# Reviewing a minibinder against an AbiEii toxin

The target is the nucleotidyltransferase AbiEii toxin of a type IV toxin-antitoxin system from Rhodococcus opacus.

Target sequence: MNLDERDRVADLFGVAPEQVERDHLISLLLGYLSEHFADRLHFIGGTALARTHLPNGRLSEDIDLIALDPRRSTLAADLDRVLPRAVQRAYGRLEWAPPLSAGSSVDAATLHTTSGLSVKIHFLASTDRTLWPTEPRTLIQRYSDAPTKPGSTIVPTVPWLARLIFA

Starting binder sequence: SEEEELEELLRELKQVIQYLEERLRRLKRRGGSSERIKFVEKFLREYKKFYEYVKRELEEERRRRQ

In silico complex, binder last:
């Protein structure tokens, strides 16, 4: 992460630089997920809303996803394998405790860095309600090493963001 | 317009919050698991924070127009 960018974001939000590091790690993960998994999952929750609708709203603290695959376990296993590698250049070796594949759809997985930084990821199973309205959005990024592809982030429309949680 | 977009987002967030509040009431009444209740409470808290943020943005936009 560029240290000048970290310090500017910390000043903008009035927080310690360490809180910006979690936001940056999440930004890298979201960029990877948006680029490589757009057809297999949807983004939901507060981070999805902040990164598609509210550019100066707040720093990200966790990631909330819905699996589109018929079996959540298949996608969970794939994500367990690829997400640590996707950010390894920036954050070194990462470890799951627990991984996405070990829990139920409402249990958080947690990805840890060696420096003690962690990100919670909730990963919901799909339901018969996967035909909800969606829209493509451009992921709002604030770090130069977290690129985005226009229209690659698929989110439910705002009225549907909450309904999917209770499927 | 910026004002109209913010107003529409507030209406949508209010609908989401009302929906989550009703679902939370049903879970508590039916004896839903504590983990499921905490999960719903997390999202409810997050959307309420965004509602307040958008409300402030709308007030500032209206003030700029005098």
């Amino acid at each position: 992460m560029n240290l000048d960018e970290r310090d500017r974001v910390a000043d903008l939000f009035g927080v310690a630089p360490e809180q910006v590091e979690r936001d940056h790690l999440i930004s890298l993960l979201l960029g990877y997920l948006s680029e490589h998994f757009a057809d297999r999952l949807h983004f939901i929750g507060g981070t999805a809303l902040a990164r598609t609708h509210l550019p100066n709203g707040r720093l990200s603290e966790d990631i909330d996803l819905i699996a589109l695959d018929p079996r959540r376990s298949t996608l969970a296993a794939d994500l367990d394998r690829v997400l640590p590698r996707a950010v390894q250049r920036a954050y070194g070796r990462l470890e799951w405790a627990p991984p996405l594949s070990a829990g139920s759809s409402v249990d958080a997985a947690t990805l840890h860095t060696t420096s003690g930084l962690s990100v919670k990821i909730h990963f919901l199973a799909s339901t018969d309600r996967t035909l909800w309205p969606t829209e493509p959005r451009t992921l709002i990024q604030r770090y130069s090493d977290a690129p985005t592809k226009p229209g690659s982030t698929i989110v439910p429309t705002v009225p549907w963001l909450a309904r999917l949680i209770f499927a | 317009s910026e004002e109209e977009e913010l107003e529409e987002l507030l209406r949508e967030l209010k609908q989401v919050i009302q929906y989550l509040e009703e679902r939370l009431r049903r879970l508590k009444r039916r004896g839903g698991s504590s983990e499921r209740i905490k999960f719903v409470e997390k999202f409810l808290r997050e959307y309420k924070k965004f509602y307040e943020y958008v409300k402030r943005e709308l007030e500032e936009e209206r003030r700029r127009r005098q």

Every structure here is computed, and every statement about binding comes from prediction rather than measurement.

## The charged patch at target R58, D62 and D64

With L27->E/K42->P/E46->D, the binder is predicted to grip the target worse than the starting design, which remains the current lead. In that design, binder K42 forms salt bridges with target D62 and D64, while E46 pairs with target R58 and hydrogen bonds to the backbone of G46. Binder L27 has no steady contact. The variant has no reliable pose to inspect. Proline removes the positive charge and tends to break helices, so it is a plausible cause, but the substitutions are not tested separately.

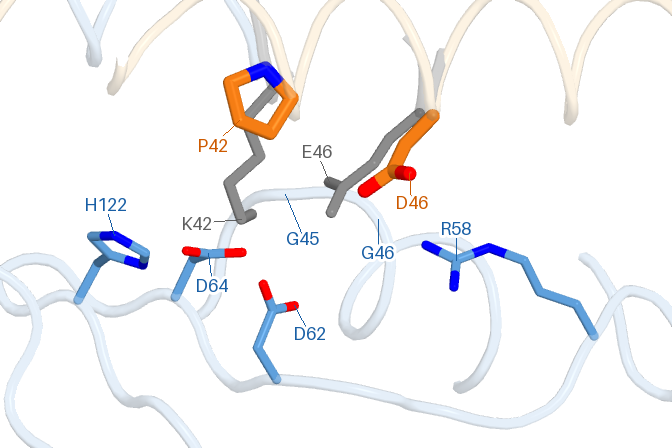
Binder E46->D and K42->P near target R58, D62 and D64, with the variant overlaid on the earlier pose, old side chains in gray, new ones in orange and target residues in blue. Here and below, any dashes link polar atoms that lie close in one sampled model; the discussion ignores those that don't recur across predictions.

The next variant carries E46->V alone; predicted binding is diminished, and the starting design stays. Binder E46 lies close to the like charges of target D62 and D64, and valine would remove that repulsion. However, its side chain can neither pair with R58 nor form a hydrogen bond. The model cannot place this variant with confidence, but the result suggests that a short, nonpolar residue suits this polar site poorly.

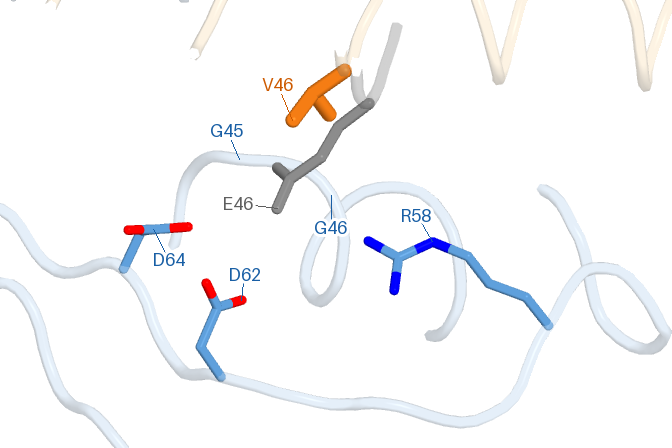
Binder E46->V among target G45, G46, R58, D62 and D64.

## The surfaces around target H122 and V158

With E5->Y/V16->A/F39->M, the predicted hold on the target tightens, and this variant becomes the current lead. On the binder's first helix, Y5 grazes target H53, where E5 had no steady contact. Binder V16 lay against target V158, P159 and A162, whereas A16 only brushes V158 and A162. On the second helix, the flexible M39 keeps the phenylalanine's contacts with target H122 and L124 and also reaches F166. Binder V54 loses touch with target L54. Smaller or more pliable side chains may let the helices settle better, though no single substitution can take the credit.

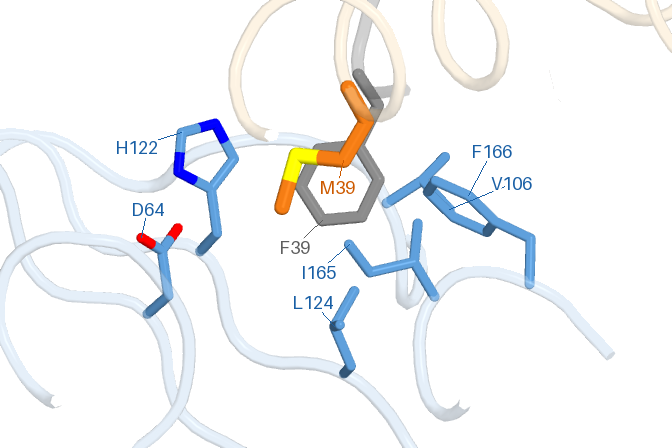
Binder F39->M beside target H122, L124 and F166.

With A16->R, the binder is expected to grip far worse, and the current lead is kept. Binder A16 faces the nonpolar target residues V158 and A162, and replacing it leaves no dependable pose. A site that accepts valine and alanine probably has neither room for arginine nor a partner for its charge.

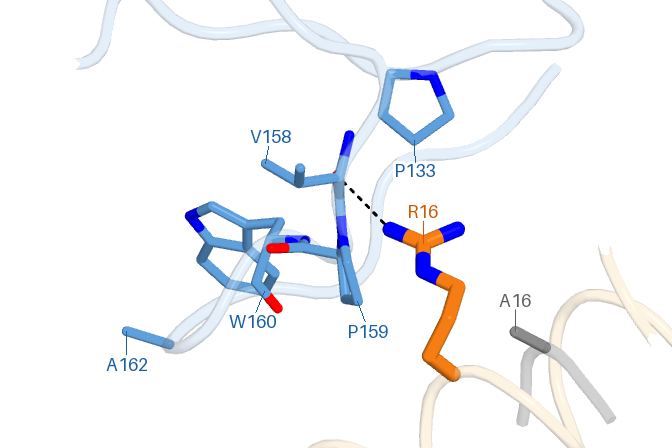
Binder A16->R facing target V158, P159, W160 and A162.

Under Y5->F/E12->S, predicted binding is roughly preserved, so neither substitution is carried forward. Binder F5 rests more fully on target H53 than the tyrosine did. S12 keeps the glutamate's contacts with target V158 and P159 and adds a hydrogen bond to the V158 backbone. Binder L9 and V54 both gain contact with target L54, while E46 stops packing against target G46. These additions bring no clear net benefit.

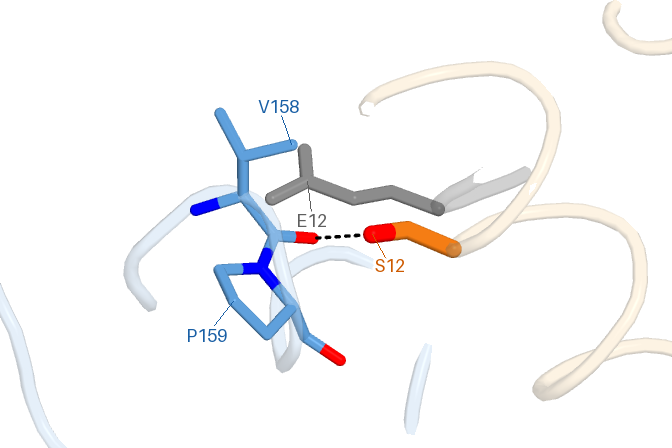
Binder E12->S next to target V158 and P159.

## The pocket around target G45, G46 and D64

With E46->Q/Y47->F, the modelled hold tightens, and the pair enters the current lead. Binder Q46 keeps the hydrogen bond to the backbone of target G46. It gives up the salt bridge with R58, but no longer puts a negative charge beside D62 and D64. Unlike the valine tried here, it is neutral while remaining polar.

Binder Y47 touched only target G45 in the preceding lead, whereas F47 also reaches L49, L161 and A162, a nonpolar setting that plausibly prefers a ring without a hydroxyl. Elsewhere, binder L9, L13 and L27 gain packing, while Y19, R23 and M39 lose some contacts. Either substitution, or both, could account for the gain.

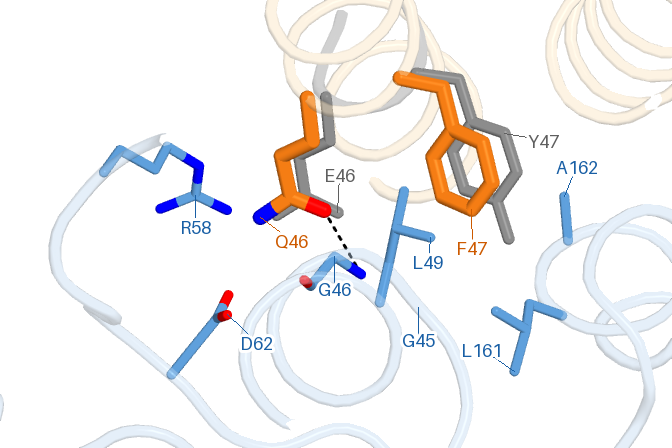
Binder Y47->F and E46->Q with target G45, G46, L49, R58, D62, L161 and A162.

With F43->N, the binder is predicted to grip better again, and this becomes the current lead. Binder F43 pressed against target G45, D64, A162 and I165. Asparagine keeps the I165 contact and hydrogen bonds to D64 and the G46 backbone. Binder E35 also gains a salt bridge with target K120 and a hydrogen bond to H122, and L20 meets target F166, although L13 and L27 lose some packing. The likely explanation is that asparagine satisfies polar groups that the ring merely covered.

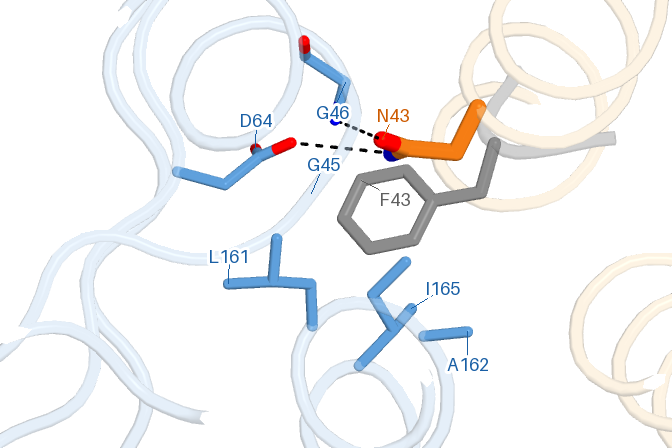
Binder F43->N among target G45, G46, D64, L161, A162 and I165.

The variant R36->E/F47->L has sharply diminished predicted binding and is set aside. In the current lead, binder R36 touches target V106 and hydrogen bonds to the I165 backbone, while F47 fills the space among target G45, G46, L49, L161 and A162. No convincing pose emerges for the variant. Glutamate cannot donate a hydrogen bond as arginine does, and leucine offers less surface than the ring, so either could be responsible.

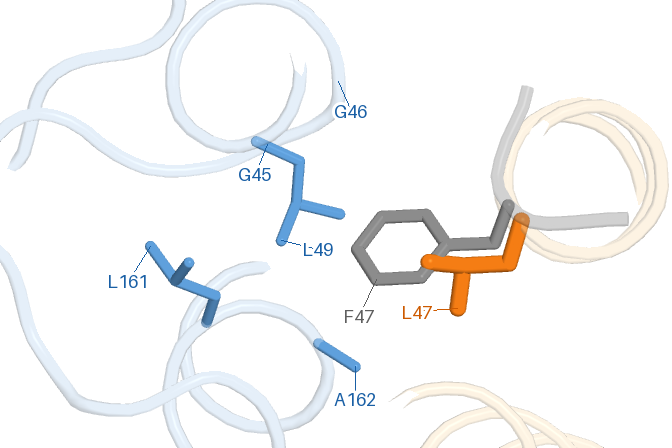
Binder F47->L in the pocket of target G45, G46, L49, L161 and A162.

With M39->L/F47->Y, the computed hold loosens, and the current lead stands. Binder L39 stays on target H122 and L124 but trades D64 for I165. Y47 hydrogen bonds to the backbones of target G45 and A162, yet loses the phenylalanine's packing against G46 and L161. Binder E35 also loses its bonds to target K120 and H122. New contacts from binder Y5 to target H53 and from L27 to F166 apparently do not compensate.

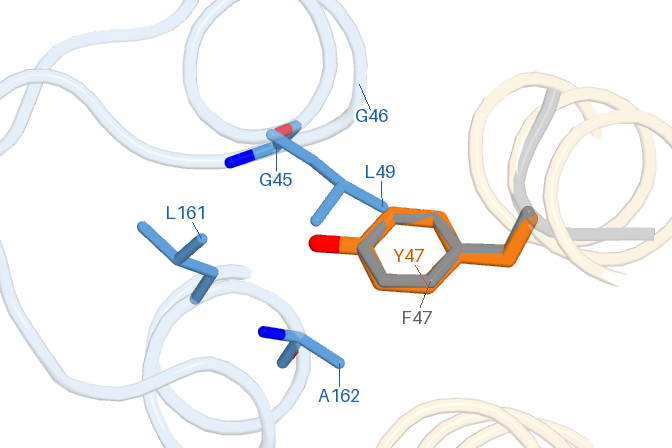
Binder F47->Y with target G45, G46, L49, L161 and A162.

With M39->I/Q46->Y, the binder is predicted to grip far worse, and both substitutions are dropped. Binder M39 spans target D64, H122 and L124, but the shorter, branched I39 reaches only H122. Y46 keeps the contact with target G46 and adds R58. Among other shifts, binder E35 loses its salt bridge with target K120 and F47 comes off G46. Lost reach at 39 or added bulk at 46 may unsettle the second helix.

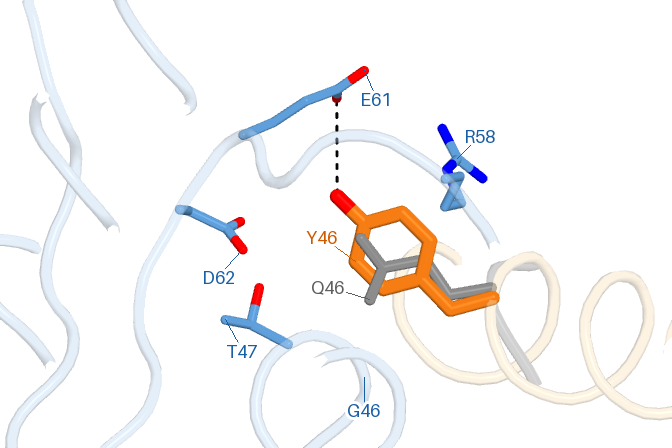
Binder Q46->Y near target G46, T47, R58, E61 and D62.

## The nonpolar face from target L49 to F166

For L9->V/L13->F/F50->W, expected binding is greatly diminished, and the current lead is unchanged. In the lead, binder L9 sits against target H53 and V158, L13 against L49, and F50 against G46, L49, A50 and L54. The variant cannot be positioned reliably. Enlarging two residues that both meet target L49 may crowd the interface, while valine shortens the reach of position 9.

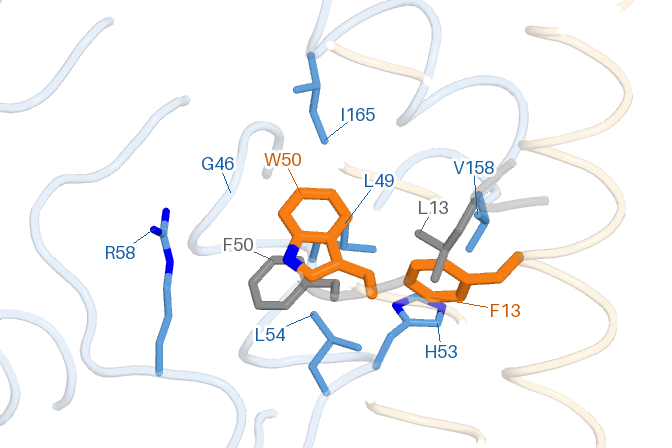
Binder F50->W and L13->F around target G46, L49, H53, L54 and V158.

With L9->T/E12->W/Y19->D, the predicted hold loosens severely, so the current lead stays. These binder positions normally cover target H53 and V158 (L9), V158 and P159 (E12), and R163 and F166 (Y19). Again there is no trustworthy pose. Threonine and aspartate remove nonpolar surface, and tryptophan adds considerable bulk, but their effects cannot be separated.

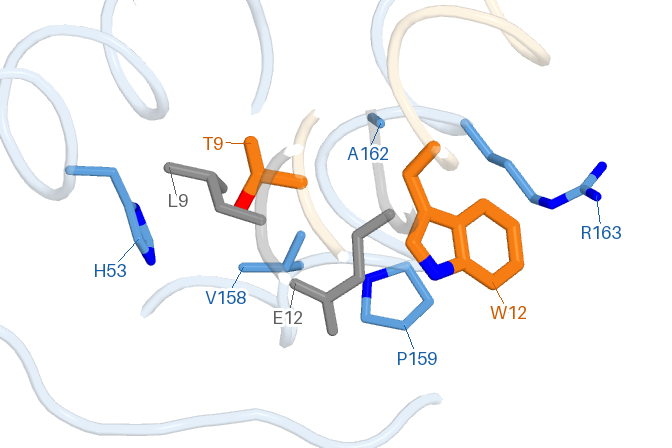
Binder E12->W and L9->T near target H53, V158 and P159.

With L6->W/R23->G, the binder grips better in the prediction, and this variant becomes the current lead. Binder position 6 has no steady target contact before or after. R23 leaned on target F166, which G23 scarcely reaches. Binder Y19 moves from target F166 to P159, Q15 also meets P159, and L13 regains V158. The first helix may be reseating, but the substituted residues' own contacts do not explain the improvement.

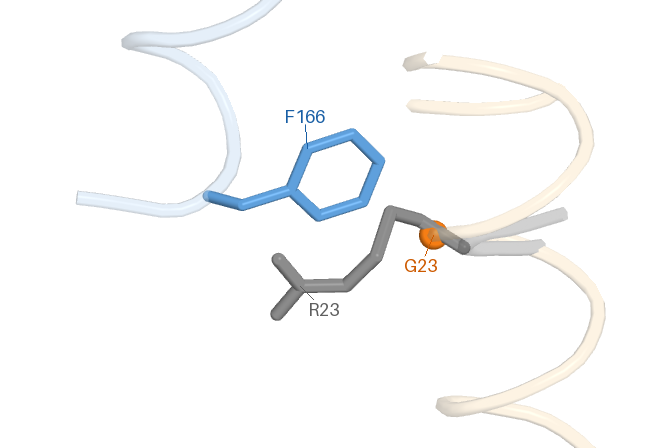
Binder R23->G beside target F166.

With V40->A alone, predicted binding is enhanced, and the substitution joins the current lead. Binder A40 touches target F166 just as the valine did. Binder R36 gains a hydrogen bond to the backbone of target A167, E35 packs against H122, and Y53 against G57. Alanine favors helices and takes less room, so it may let the second helix sit closer.

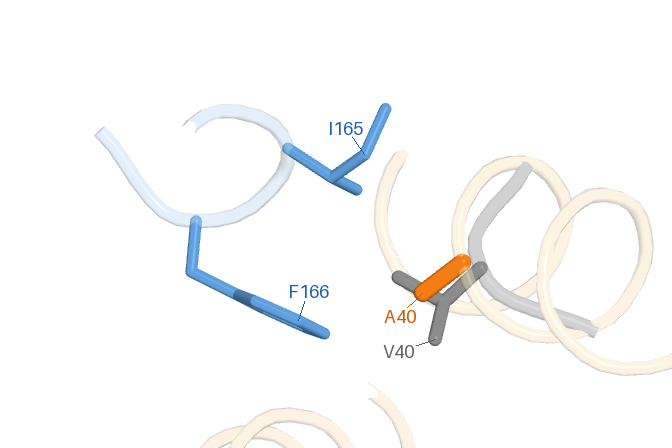
Binder V40->A next to target I165 and F166.

## The target's N56 loop and the region from G45 to H122

With Y53->H/E59->A, the modelled hold is essentially unchanged, and the current lead is retained. Binder Y53 lies on target L54, N56 and G57, which the smaller histidine only skims. Binder position 59 has no steady contact in either form. Close packing on this loop appears to be dispensable.

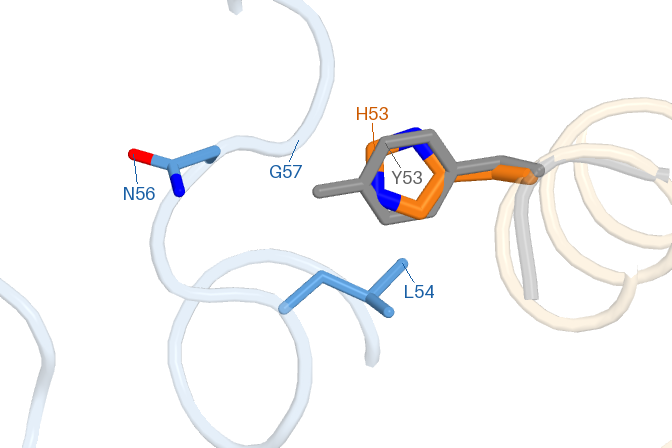
Binder Y53->H by target L54, N56 and G57.

With E35->G/N43->H, the binder is expected to grip worse, and the variant is not kept. Binder G35 loses the glutamate's interactions with target K120 and H122. H43 still hydrogen bonds to target D64 and packs on I165, now touching G45 too, but lacks the asparagine's bond to the G46 backbone. Binder M39 loses packing on target D64, and K42 on D62. Both substitutions remove polar contacts, so either may contribute.

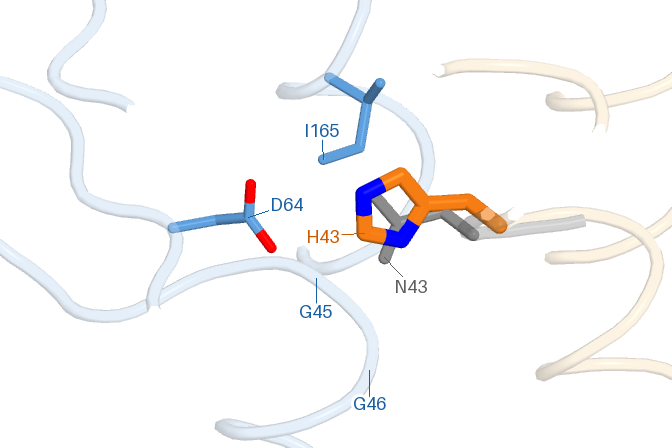
Binder N43->H among target G45, G46, D64 and I165.

For E35->A/F47->L, predicted binding is strongly diminished, and the current lead remains. Binder A35 touches target V106 instead of engaging K120 and H122. Of the pocket that F47 filled, L47 reaches only target A162. Binder Q15 and Y19 also leave target P159, and R36 loses its bond to the I165 backbone. Both variants containing L47 fare far worse, which suggests that the ring matters, although neither tests it alone.

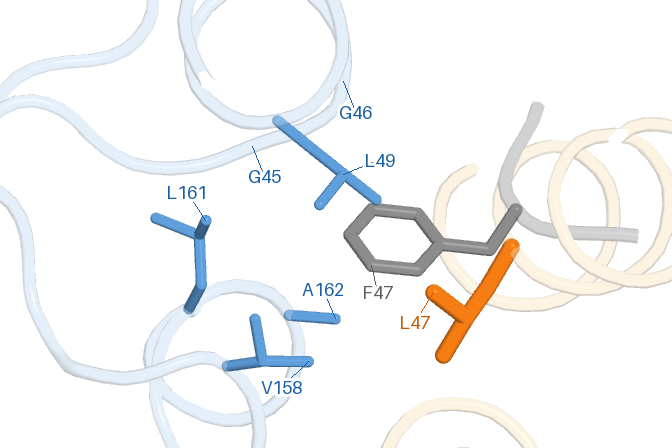
Binder F47->L with target G45, G46, L49, V158, L161 and A162.

## What the predictions favor

The best design overall carries E5->Y/L6->W/V16->A/R23->G/F39->M/V40->A/F43->N/E46->Q/Y47->F. It is predicted to bind far better than the starting design, with a confidently modelled interface.

Final binder sequence: SEEEYWEELLRELKQAIQYLEEGLRRLKRRGGSSERIKMAEKNLRQFKKFYEYVKRELEEERRRRQ

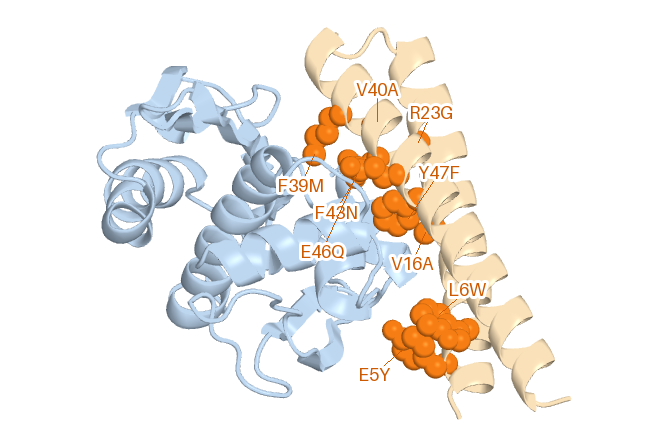
The final complex, with the target in pale blue, the binder in pale orange and side chains that differ from the start as orange spheres.

The predictions favor a binder whose second helix pairs nonpolar packing with well-placed polar groups. Binder F47 fills the pocket between target G45, L49 and L161, with F50 alongside on L49 and L54. Position 43 favors a small polar side chain that can bond to both target D64 and the G46 backbone, and neutral, polar glutamine fits at 46. Binder K42 and E35 complement the target's D62/D64 pair and K120, R36 bonds to its backbone at I165 and A167, and flexible M39 spans H122 and L124.

Against the target's stretch from V158 to F166, the favored designs keep small residues at binder 16 and 40, leucines at 9, 13 and 20, and tyrosine at 19. Binder positions 5, 12 and 53 appear to tolerate some change.

Single substitutions argue against arginine at 16 and valine at 46. Combined substitutions, less conclusively, argue against proline at 42, branched residues at 39, leucine or tyrosine at 47, larger rings at 13, 46 and 50, and removing the acid at 35.